Scientist: What catches my eye at this site is an arginine just past the end of a strand, an exposed positive charge that a binder could answer with acids. The target is a trypsin-like serine protease of the peptidase S1/S6 (chymotrypsin/Hap) family, from Actinomycetes.
Target sequence: MSAISAMAAFSGGLADLIEQVMPNVVAIRGEQGPDSWTAGSGFVLDDACHVVTNNHVVDQPEGFTWTAAIHGFPTQPIRILGRDPLTDLAVVELSEPHASALALRDRPVRLGEFVLAMGNPLGDYPESVSVGIVSGLSRQLQAAQHERPLQRLIQTDAAVNPGNSGGPLVDLDGAVIGVNTMIRDDAQGMAFAVPAATVARVIPQLIAEGRVTRASLGIAVHIRDAEVDGRTTKREIVTRARDTDSPFHPGDVLISLAGQDIDGHAGLFDLLDAALIGKETPVEVVREGKRVAFDVVPRRLAERK
The binder is a 66-residue minibinder.
Starting design: DDDDDWDNYSGYAVVRFGDDDDDDDYDEDDPNIRFLSYIELQIFLAILESLGLSLEENNIHITRFL

The predicted pose of the binder on its target:
Amino acid sequence: MSAISAMAAFSGGLADLIEQVMPNVVAIRGEQGPDSWTAGSGFVLDDACHVVTNNHVVDQPEGFTWTAAIHGFPTQPIRILGRDPLTDLAVVELSEPHASALALRDRPVRLGEFVLAMGNPLGDYPESVSVGIVSGLSRQLQAAQHERPLQRLIQTDAAVNPGNSGGPLVDLDGAVIGVNTMIRDDAQGMAFAVPAATVARVIPQLIAEGRVTRASLGIAVHIRDAEVDGRTTKREIVTRARDTDSPFHPGDVLISLAGQDIDGHAGLFDLLDAALIGKETPVEVVREGKRVAFDVVPRRLAERK
Amino acid sequence: DDDDDWDNYSGYAVVRFGDDDDDDDYDEDDPNIRFLSYIELQIFLAILESLGLSLEENNIHITRFL
């Protein structure tokens, strides 16, 4: 038993995994006449009827004709069901159920795991596969009992480029840990993915309603360093409230909403889901150095446009 | 004017570079102002953290309407 034999088995295992996963990696193409077109990647969701991709891949004017191409399968028409610009996610509907699908990983992602960023920007060729590790994770909130920790961003050194943007970031079991997102192309050695947990939260709403409904507290906040319990960390701090009868005061340092901690990486947004709308919801802040608790009734967050 | 901010910027981050931290005067053409989606903000914060750059020392002001 030699180190050379072990490395060959690992290399072969990666090749086998890619062959297993690639039939679920989708080339998405939109066209409006001969001179207006766009393309990107996606993947077949575990219901075999829908493809997850980036919002920016499918963010085109009305009148575009959309098709999906998957290696080894006929090109088919697809329909855009919904987009969420805030998370850069979108979902499209296949005209026929696909023969297989990818599953979202439901276990926490760990630093140092091997990952594959996969894409299919032109159908069969060229395929886009890059290998790397999970090199960074956003801070995870401690969830209430029986709730999963919130993951808001995956960082990897696997290359993400136009060819694999919208496609899956997979672990060595072939489970999707995230959706590759190329928003900027100048961060050398740093690539990003929208976590599978975000996909699980957003995509069902896009399928059902075509959009994501979110809650609003009617406040403007800044992100600043603040001292809480003797520690200085980034926090969201109220600068003003929309309504004069709001229980929020300028200077309030946000601590928790609905019993869940608000972290300084813009964590309030992660907690403002539709289930809170119209519901009396507990809030904790630090006000003038003291913890203060009160209830709010969130409203629907306005949609831009 | 203030009501327009809640309608125009819901869920987005308004990022201003420079010494002026007045968030009432947003000009889309101002080279010192950027509008970031949630995921763009998360990426921006991750890049700053990896580079060891603080918001305050670099005069970066982030406002959100939630």

Colleague: That arginine is the target's R242, and the binder's D3 and D7 both form salt bridges with it in the starting model. Its neighbour R240 is met by D5, D23 and D24. Keep in mind that every structure here is a computed model, and each verdict on binding is derived from those models, not from an experiment.

Scientist: Trial 1 makes three swaps on helix 2 of the binder: Y38→R, E40→F and A46→G. Does the variant retain, exceed or fall short of the starting design's binding?

Colleague: It is predicted to fall far short, so the starting design remains the running best. Y38 pairs backbone to backbone with the target's L86, packs against L86 and F269, and hydrogen-bonds to D270. E40 rests on I183, while A46 makes only slight contact. The variant's model settles on no reliable pose, so its new contacts can't be read. My inference is that R38, though its charge could suit D270, lacks the aromatic ring that covers L86 and F269. The other two swaps may share the blame.

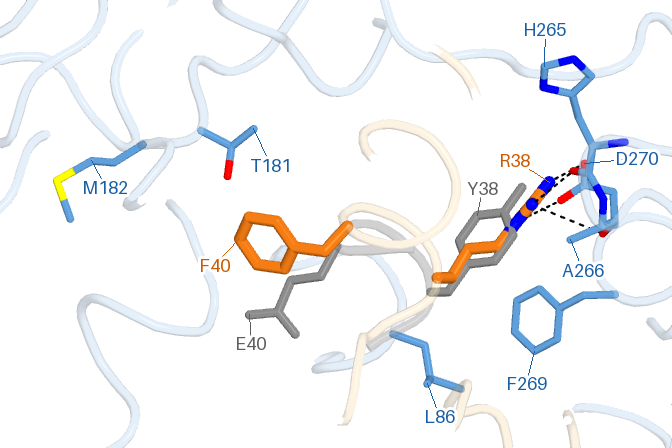
Close-up of Y38→R and E40→F, old side chains gray and new ones orange, with target residues including L86, F269 and D270 in blue. These views use one predicted model apiece and draw its polar contacts as dashes; only those that persist from model to model count as bonds in the text.

Scientist: Trial 2 takes D2→S and D7→V on helix 1, plus F65→P on strand 3. Does it bind more tightly or more loosely than the running best?

Colleague: Much more loosely, by prediction; the starting design stays. D2 has no lasting contact to lose, but D7 has its salt bridge with R242, and F65 packs on A220. Again the model gives no trustworthy placement. Valine carries no charge to offer R242, which may be part of the problem, though the proline arrives at the same time and nothing separates them.

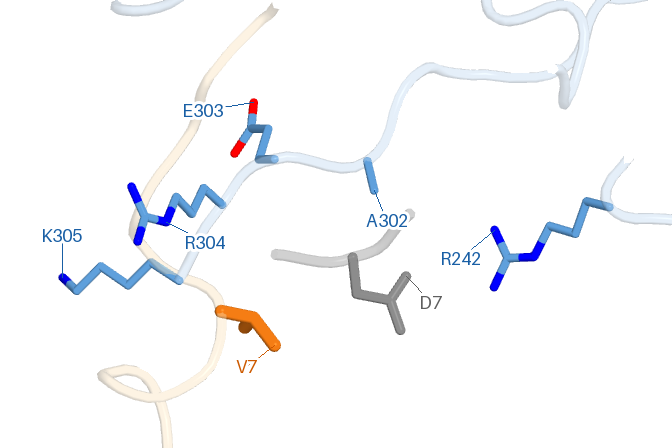
Close-up of D7→V, laid onto the earlier design's pose, with target residues including R242, A302 and R304.

Scientist: Trial 3 combines D23→H in a loop with A46→D and I47→F on helix 2. Would it beat the running best?

Colleague: Probably not; the two are predicted to be about even, and the starting design is kept. H23 loses the salt bridge to R240. D46 gains one with R152 and packs on F192, whereas F47 gives up F192 and only grazes M190. A charge pair lost in one place and found in another may roughly cancel out.

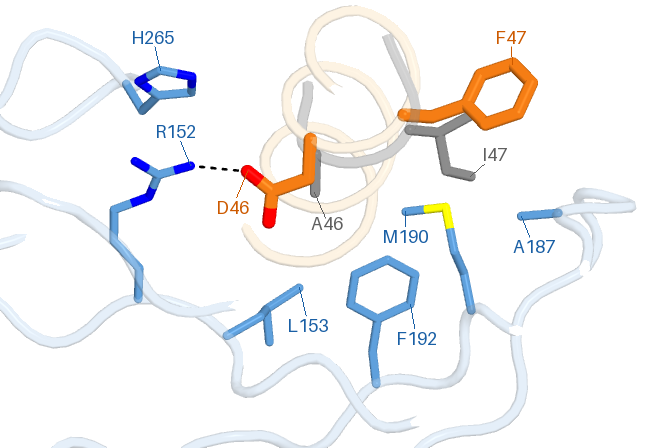
Close-up of A46→D and I47→F, with target residues including R152, M190 and F192.

Scientist: Trial 4 is N8→Y on helix 1, E49→R on helix 2 and R64→K on strand 3. Does it retain, exceed or fall short of the running best's binding?

Colleague: It is predicted to retain it, with no gain to carry forward. Y8 keeps the backbone hydrogen bond to R304, and position 49 matters little to the interface before or after. K64 holds everything R64 had: backbone pairing with V221, packing on V221 and A266, and the salt bridge to E236. Lysine has the same charge as arginine, which probably explains how easily it steps in.

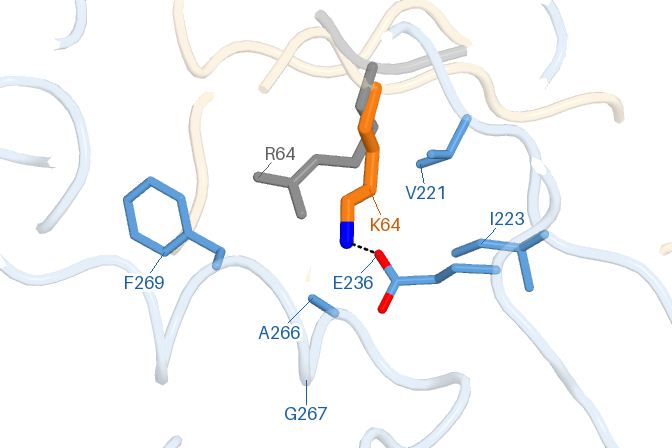
Close-up of R64→K, with target residues including V221, E236 and A266.

Scientist: Trial 5 swaps S37→Q in the loop before helix 2, L41→V on that helix, and L66→F at the binder's last residue. Tighter or looser than the running best?

Colleague: Much looser, by prediction, and the starting design stands. Oddly, F66 touches more than L66 did: it keeps its backbone pairing with L217, G218 and I219 and its packing on L268, and adds V221, F269 and L272. Q37 moves from L86 to P85, and V41 has only a faint contact, as L41 did. Elsewhere, Y38 loses its backbone pairing with L86, and R64 loses its packing on V221 and A266. The larger ring may push its neighbours out of place, but the contacts don't settle it.

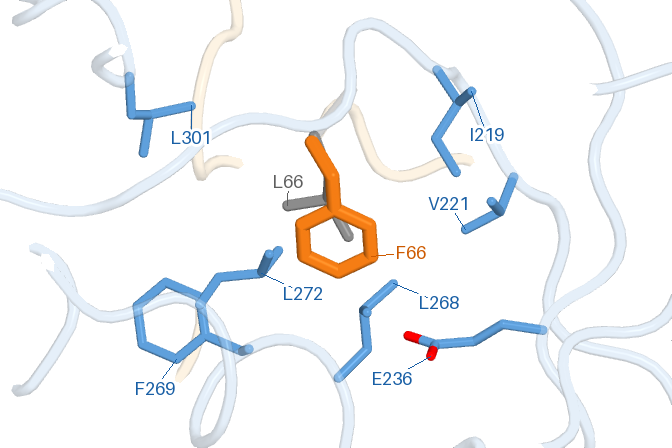
Close-up of L66→F, with target residues including V221, L268, F269 and L272.

Scientist: Trial 6 brings E28→V and L55→F, both in loops, and I60→M on strand 3. Would this one beat the running best?

Colleague: Probably not; it is predicted to bind less well, so nothing changes. The contacts don't say why. F55 packs on I223 and K234 just as L55 did, residue 60 has no steady contact in either form, and E28 had only a weak one with R304. The model even shows new polar links, from Q42 to R152 and from E56 to K234.

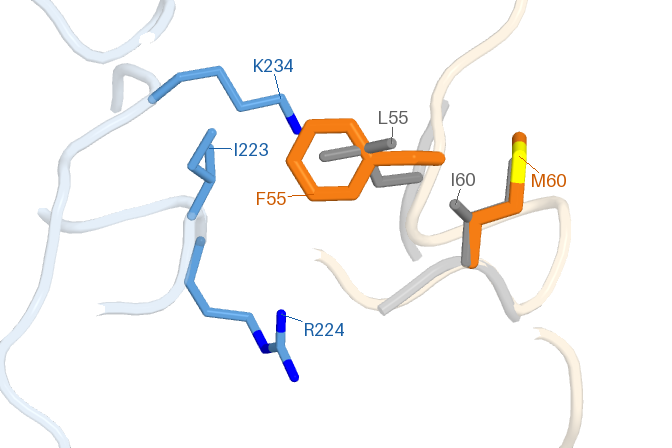
Close-up of L55→F and I60→M, with target residues I223, R224 and K234.

Scientist: Trial 7 has S37→I, Q42→A on helix 2 and L66→I. Does it retain, exceed or fall short of the running best's binding?

Colleague: It is predicted to fall short, and the starting design is kept. Q42 packs on R152 and L153, and its side chain hydrogen-bonds to the backbone of H265; A42 keeps only L153. I37 still packs on L86, and I66 keeps the strand pairing while adding I219 and V221. S10 also loses its contacts with A302. Alanine may simply be too small to cover R152, though the trio can't prove it.

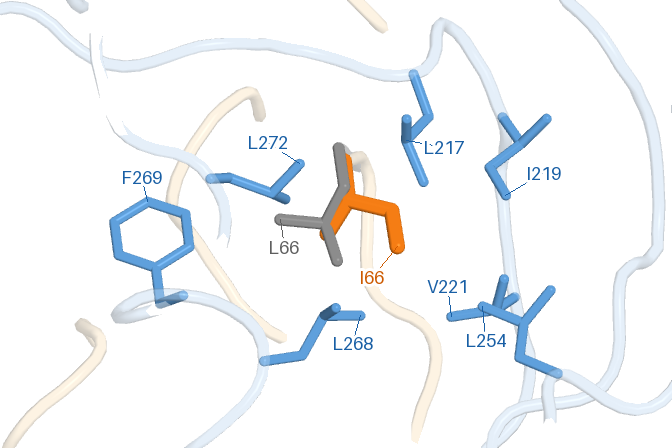
Close-up of L66→I, with target residues including I219, V221 and L268.

Scientist: Trial 8 keeps L66→I but pairs it with Q42→L and F44→L, both on helix 2. Tighter or looser than the running best?

Colleague: Neither, by prediction; it binds about as well, and the starting design stays. L42 gives up the hydrogen bond to H265 but still packs on R152 and L153. Residue 44 has no steady contact either way. I66 packs on I219, V221, L268 and L272, though it drops the pairing with L217. Leucine's bulk may make up for the lost hydrogen bond. This result also suggests that I66 need not be harmful.

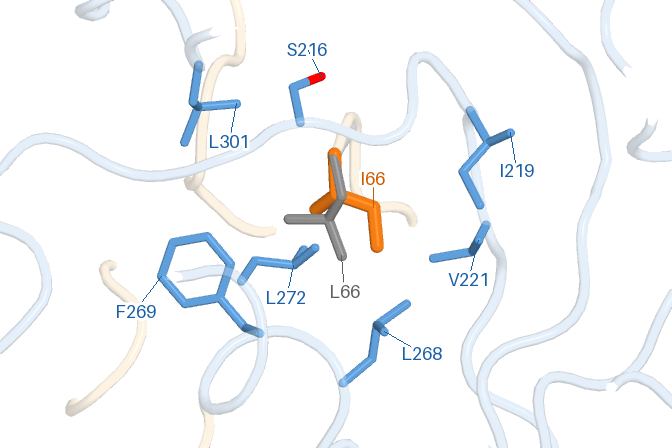
Close-up of L66→I, with target residues including I219, V221, L268 and L272.

Scientist: Trial 9 swaps Q42→M and L45→Q on helix 2, and I62→N on strand 3. Would it beat the running best?

Colleague: Probably not; it is predicted to fall far short, and the starting design holds. Before the swaps, Q42 makes the contacts we've covered, L45 packs on H265, and I62 both pairs with and packs on I223. Afterwards the model can't place the binder with confidence. Two greasy side chains become polar amides, a plausible cause, but M42 can't be cleared.

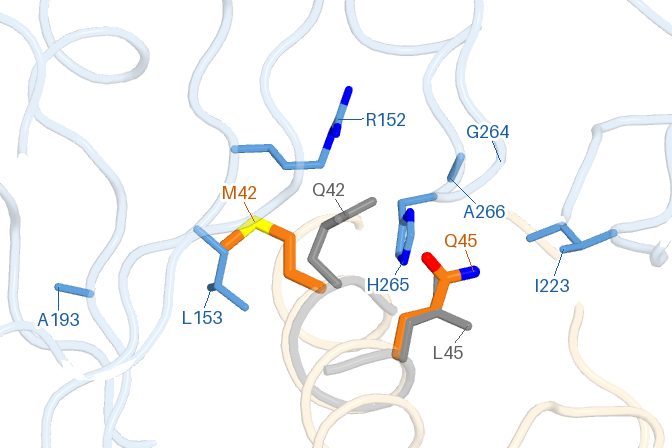
Close-up of Q42→M and L45→Q, laid onto the earlier design's pose, with target residues including R152, L153 and H265.

Scientist: Trial 10 is S37→L, I47→V and R64→W. Does it retain, exceed or fall short of the running best's binding?

Colleague: It is predicted to fall short, so the starting design remains. W64 keeps the backbone pairing with V221 but loses the packing on V221 and A266 and the salt bridge to E236, finding F269 instead. V47 keeps M190 and loses F192, while L37 touches both P85 and L86. Tryptophan may be too bulky to nestle against V221 and A266, although the other swaps are also in play.

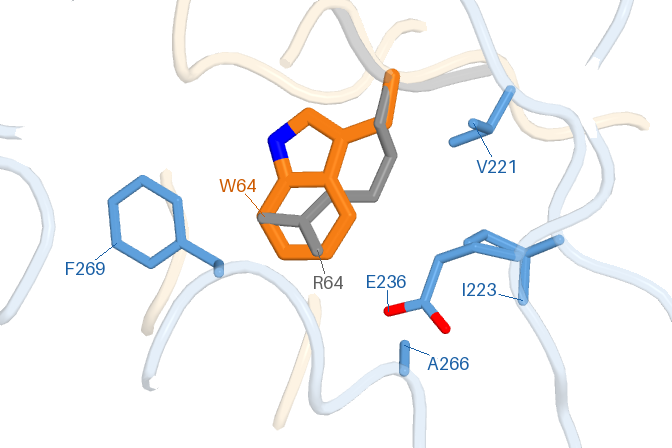
Close-up of R64→W, with target residues including V221, E236, A266 and F269.

Scientist: Trial 11 swaps W6→E on helix 1, Y12→V on strand 1 and Y38→R on helix 2. Tighter or looser than the running best?

Colleague: Much looser, by prediction; the starting design stays. W6 packs on G218, I219, R240, A241 and R242, Y12 on L86 and R304, and Y38 on L86 and F269. No dependable pose comes out for the variant. All three swaps remove an aromatic ring, and that shared loss is my best guess at the cause.

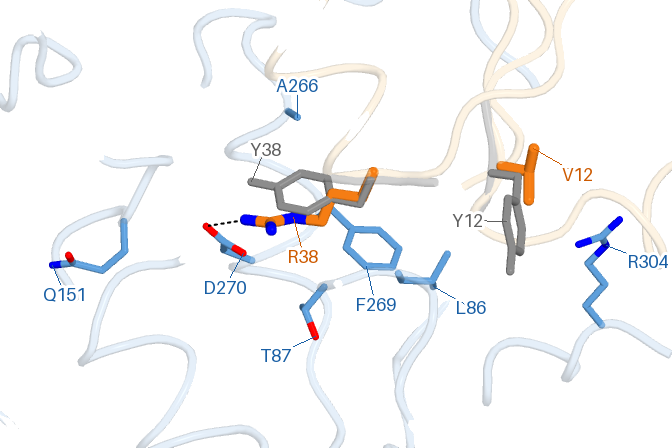
Close-up of Y38→R and Y12→V, with target residues including L86, F269, D270 and R304.

Scientist: Trial 12 has D24→E and E56→A in loops, and I39→V on helix 2. Would it beat the running best?

Colleague: Probably not; they are predicted to be about even, and the starting design is kept. E24 loses the salt bridge to R240. V39 keeps its backbone pairing with L86 and its packing on T87, L153 and I183, missing only V194. A56 drops a hydrogen bond to the backbone of D225, but also removes a negative charge sitting close to that aspartate, which may soften the loss.

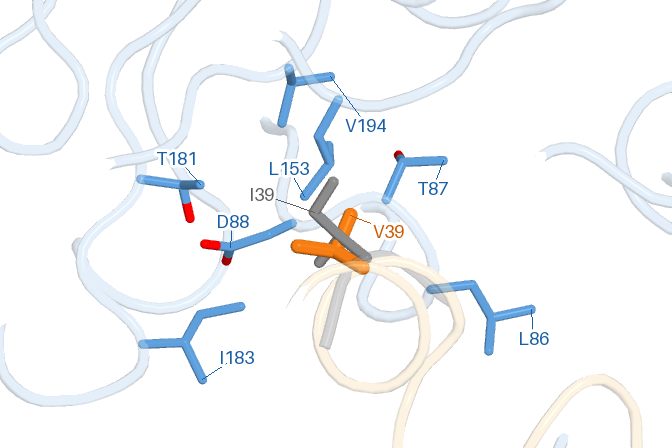
Close-up of I39→V, with target residues including L86, T87, L153, I183 and V194.

Scientist: Trial 13 puts I43→E and S50→T on helix 2, with H61→N on strand 3. Does it retain, exceed or fall short of the running best's binding?

Colleague: It is predicted to retain it, and the starting design carries on. E43 still packs on L153 and F192 and adds I183; the carbon part of glutamate's side chain can probably do that job. T50 stays on M190, as S50 was. N61 loses the hydrogen bond that H61 makes to R224, at no visible cost to the trio.

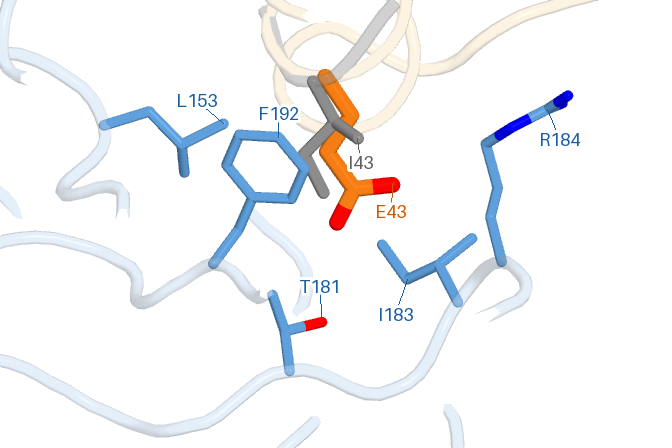
Close-up of I43→E, with target residues including L153, I183 and F192.

Scientist: Trial 14 takes D2→S and W6→F on helix 1, and S10→P in the loop that follows. Tighter or looser than the running best?

Colleague: Tighter, by prediction, so all three swaps are carried forward. S2 gains a backbone hydrogen bond to R240. F6 keeps G218, I219 and R242 and adds A220, but leaves R240 and A241. P10 gives up a hydrogen bond to the backbone of A302, yet packs on L301, A302, E303 and R304, where S10 reached only the first two. Proline's nonpolar ring may suit that stretch better than serine, but no trial isolates any of the three.

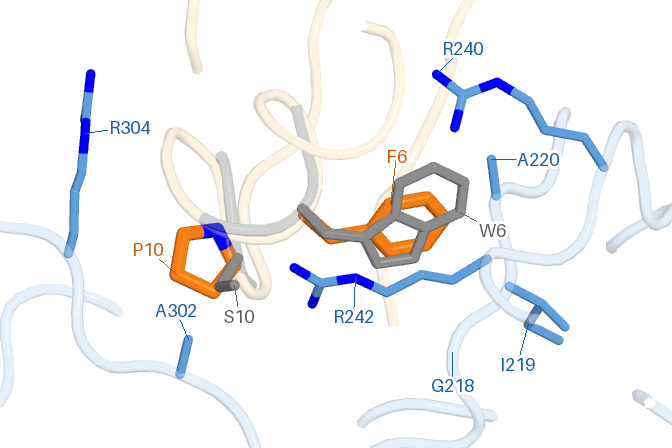
Close-up of W6→F and S10→P, with target residues including G218, A220, R242, A302 and R304.

Scientist: Trial 15 builds on that design with F35→V on strand 2, I39→V again, and R64→I. Would it beat the running best?

Colleague: Most likely, yes; it is predicted to bind better, and it becomes the running best. V35 adds only a slight touch on R304. V39 swaps V194 for D88 and I183. I64 loses the salt bridge to E236, but keeps the pairing with V221 and packs on V221, I223 and A266. A greasy, mid-sized side chain may suit those neighbours. Since I39→V came out level in its earlier trio, I wouldn't credit it alone.

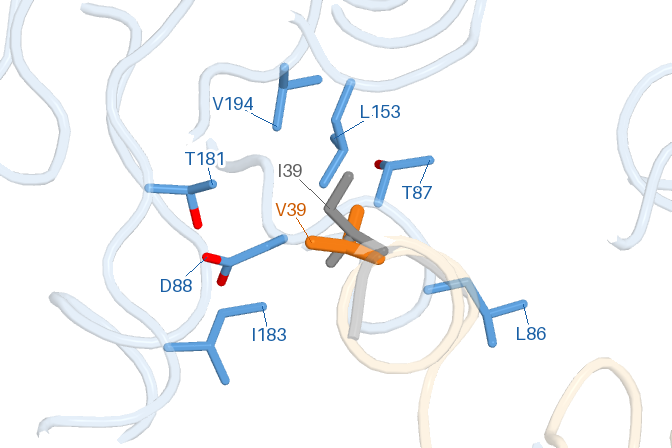
Close-up of I39→V, with target residues including L86, D88, L153, I183 and V194.

Scientist: Trial 16 adds F17→E on strand 1, D21→P in a loop and L51→R on helix 2. Does it retain, exceed or fall short of the running best's binding?

Colleague: It is predicted to retain it, no more, so these swaps are dropped. R51 gains a hydrogen bond to the backbone of D186, E17 touches nothing steadily, and P21 only brushes H222. Meanwhile I64 loses A266 and L66 loses F269, which may offset the new bond.

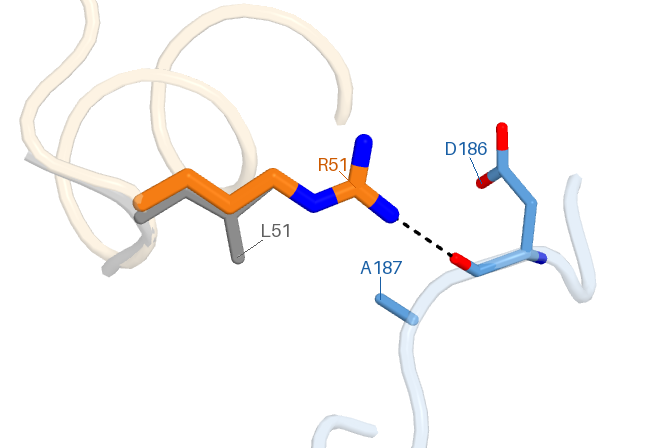
Close-up of L51→R, with target residues D186 and A187.

Scientist: So which design is the overall best?

Colleague: The one from trial 15, predicted to bind better than the start. It carries D2→S, W6→F, S10→P, F35→V, I39→V and R64→I.
Final design: DSDDDFDNYPGYAVVRFGDDDDDDDYDEDDPNIRVLSYVELQIFLAILESLGLSLEENNIHITIFL

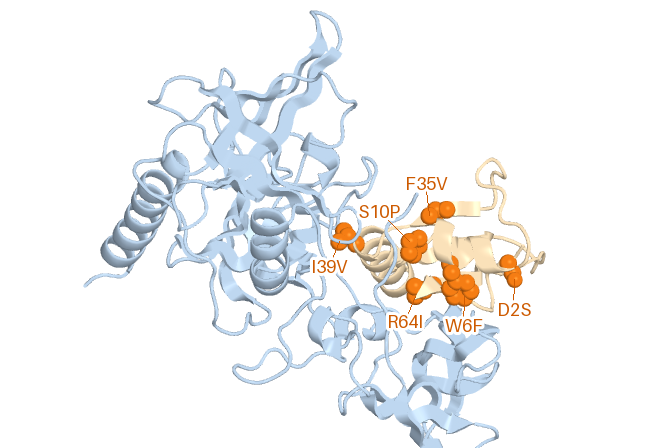
The whole final complex, target pale blue and binder pale orange, with the side chains that differ from the start as orange spheres.

Scientist: What does this target want from a binder, then?

Colleague: The predictions favor acids on helix 1, with D5 facing R240 and D7 facing R242. D23 and D24 look more expendable, since each lost its salt bridge in a trio that stayed level. Position 6 wants an aromatic: phenylalanine sits in the best design, glutamate in a collapsed one. Proline at 10 suits the 301–304 stretch.

On helix 2, keep Y38 for L86, F269 and D270; both trios with arginine there failed badly. Position 39 accepts isoleucine or valine. At 42, glutamine or leucine looks safe, while alanine and methionine appear only in losing trios. L45 and I62 are best left greasy.

On strand 3, position 64 tolerates arginine or lysine, isoleucine belongs to the best design, and tryptophan is a risk. At 66, leucine is the safest choice, isoleucine has a mixed record, and phenylalanine is best avoided. I'd also avoid proline at 65. Most of these swaps were tried only in threes, so treat each as a lead, not a rule.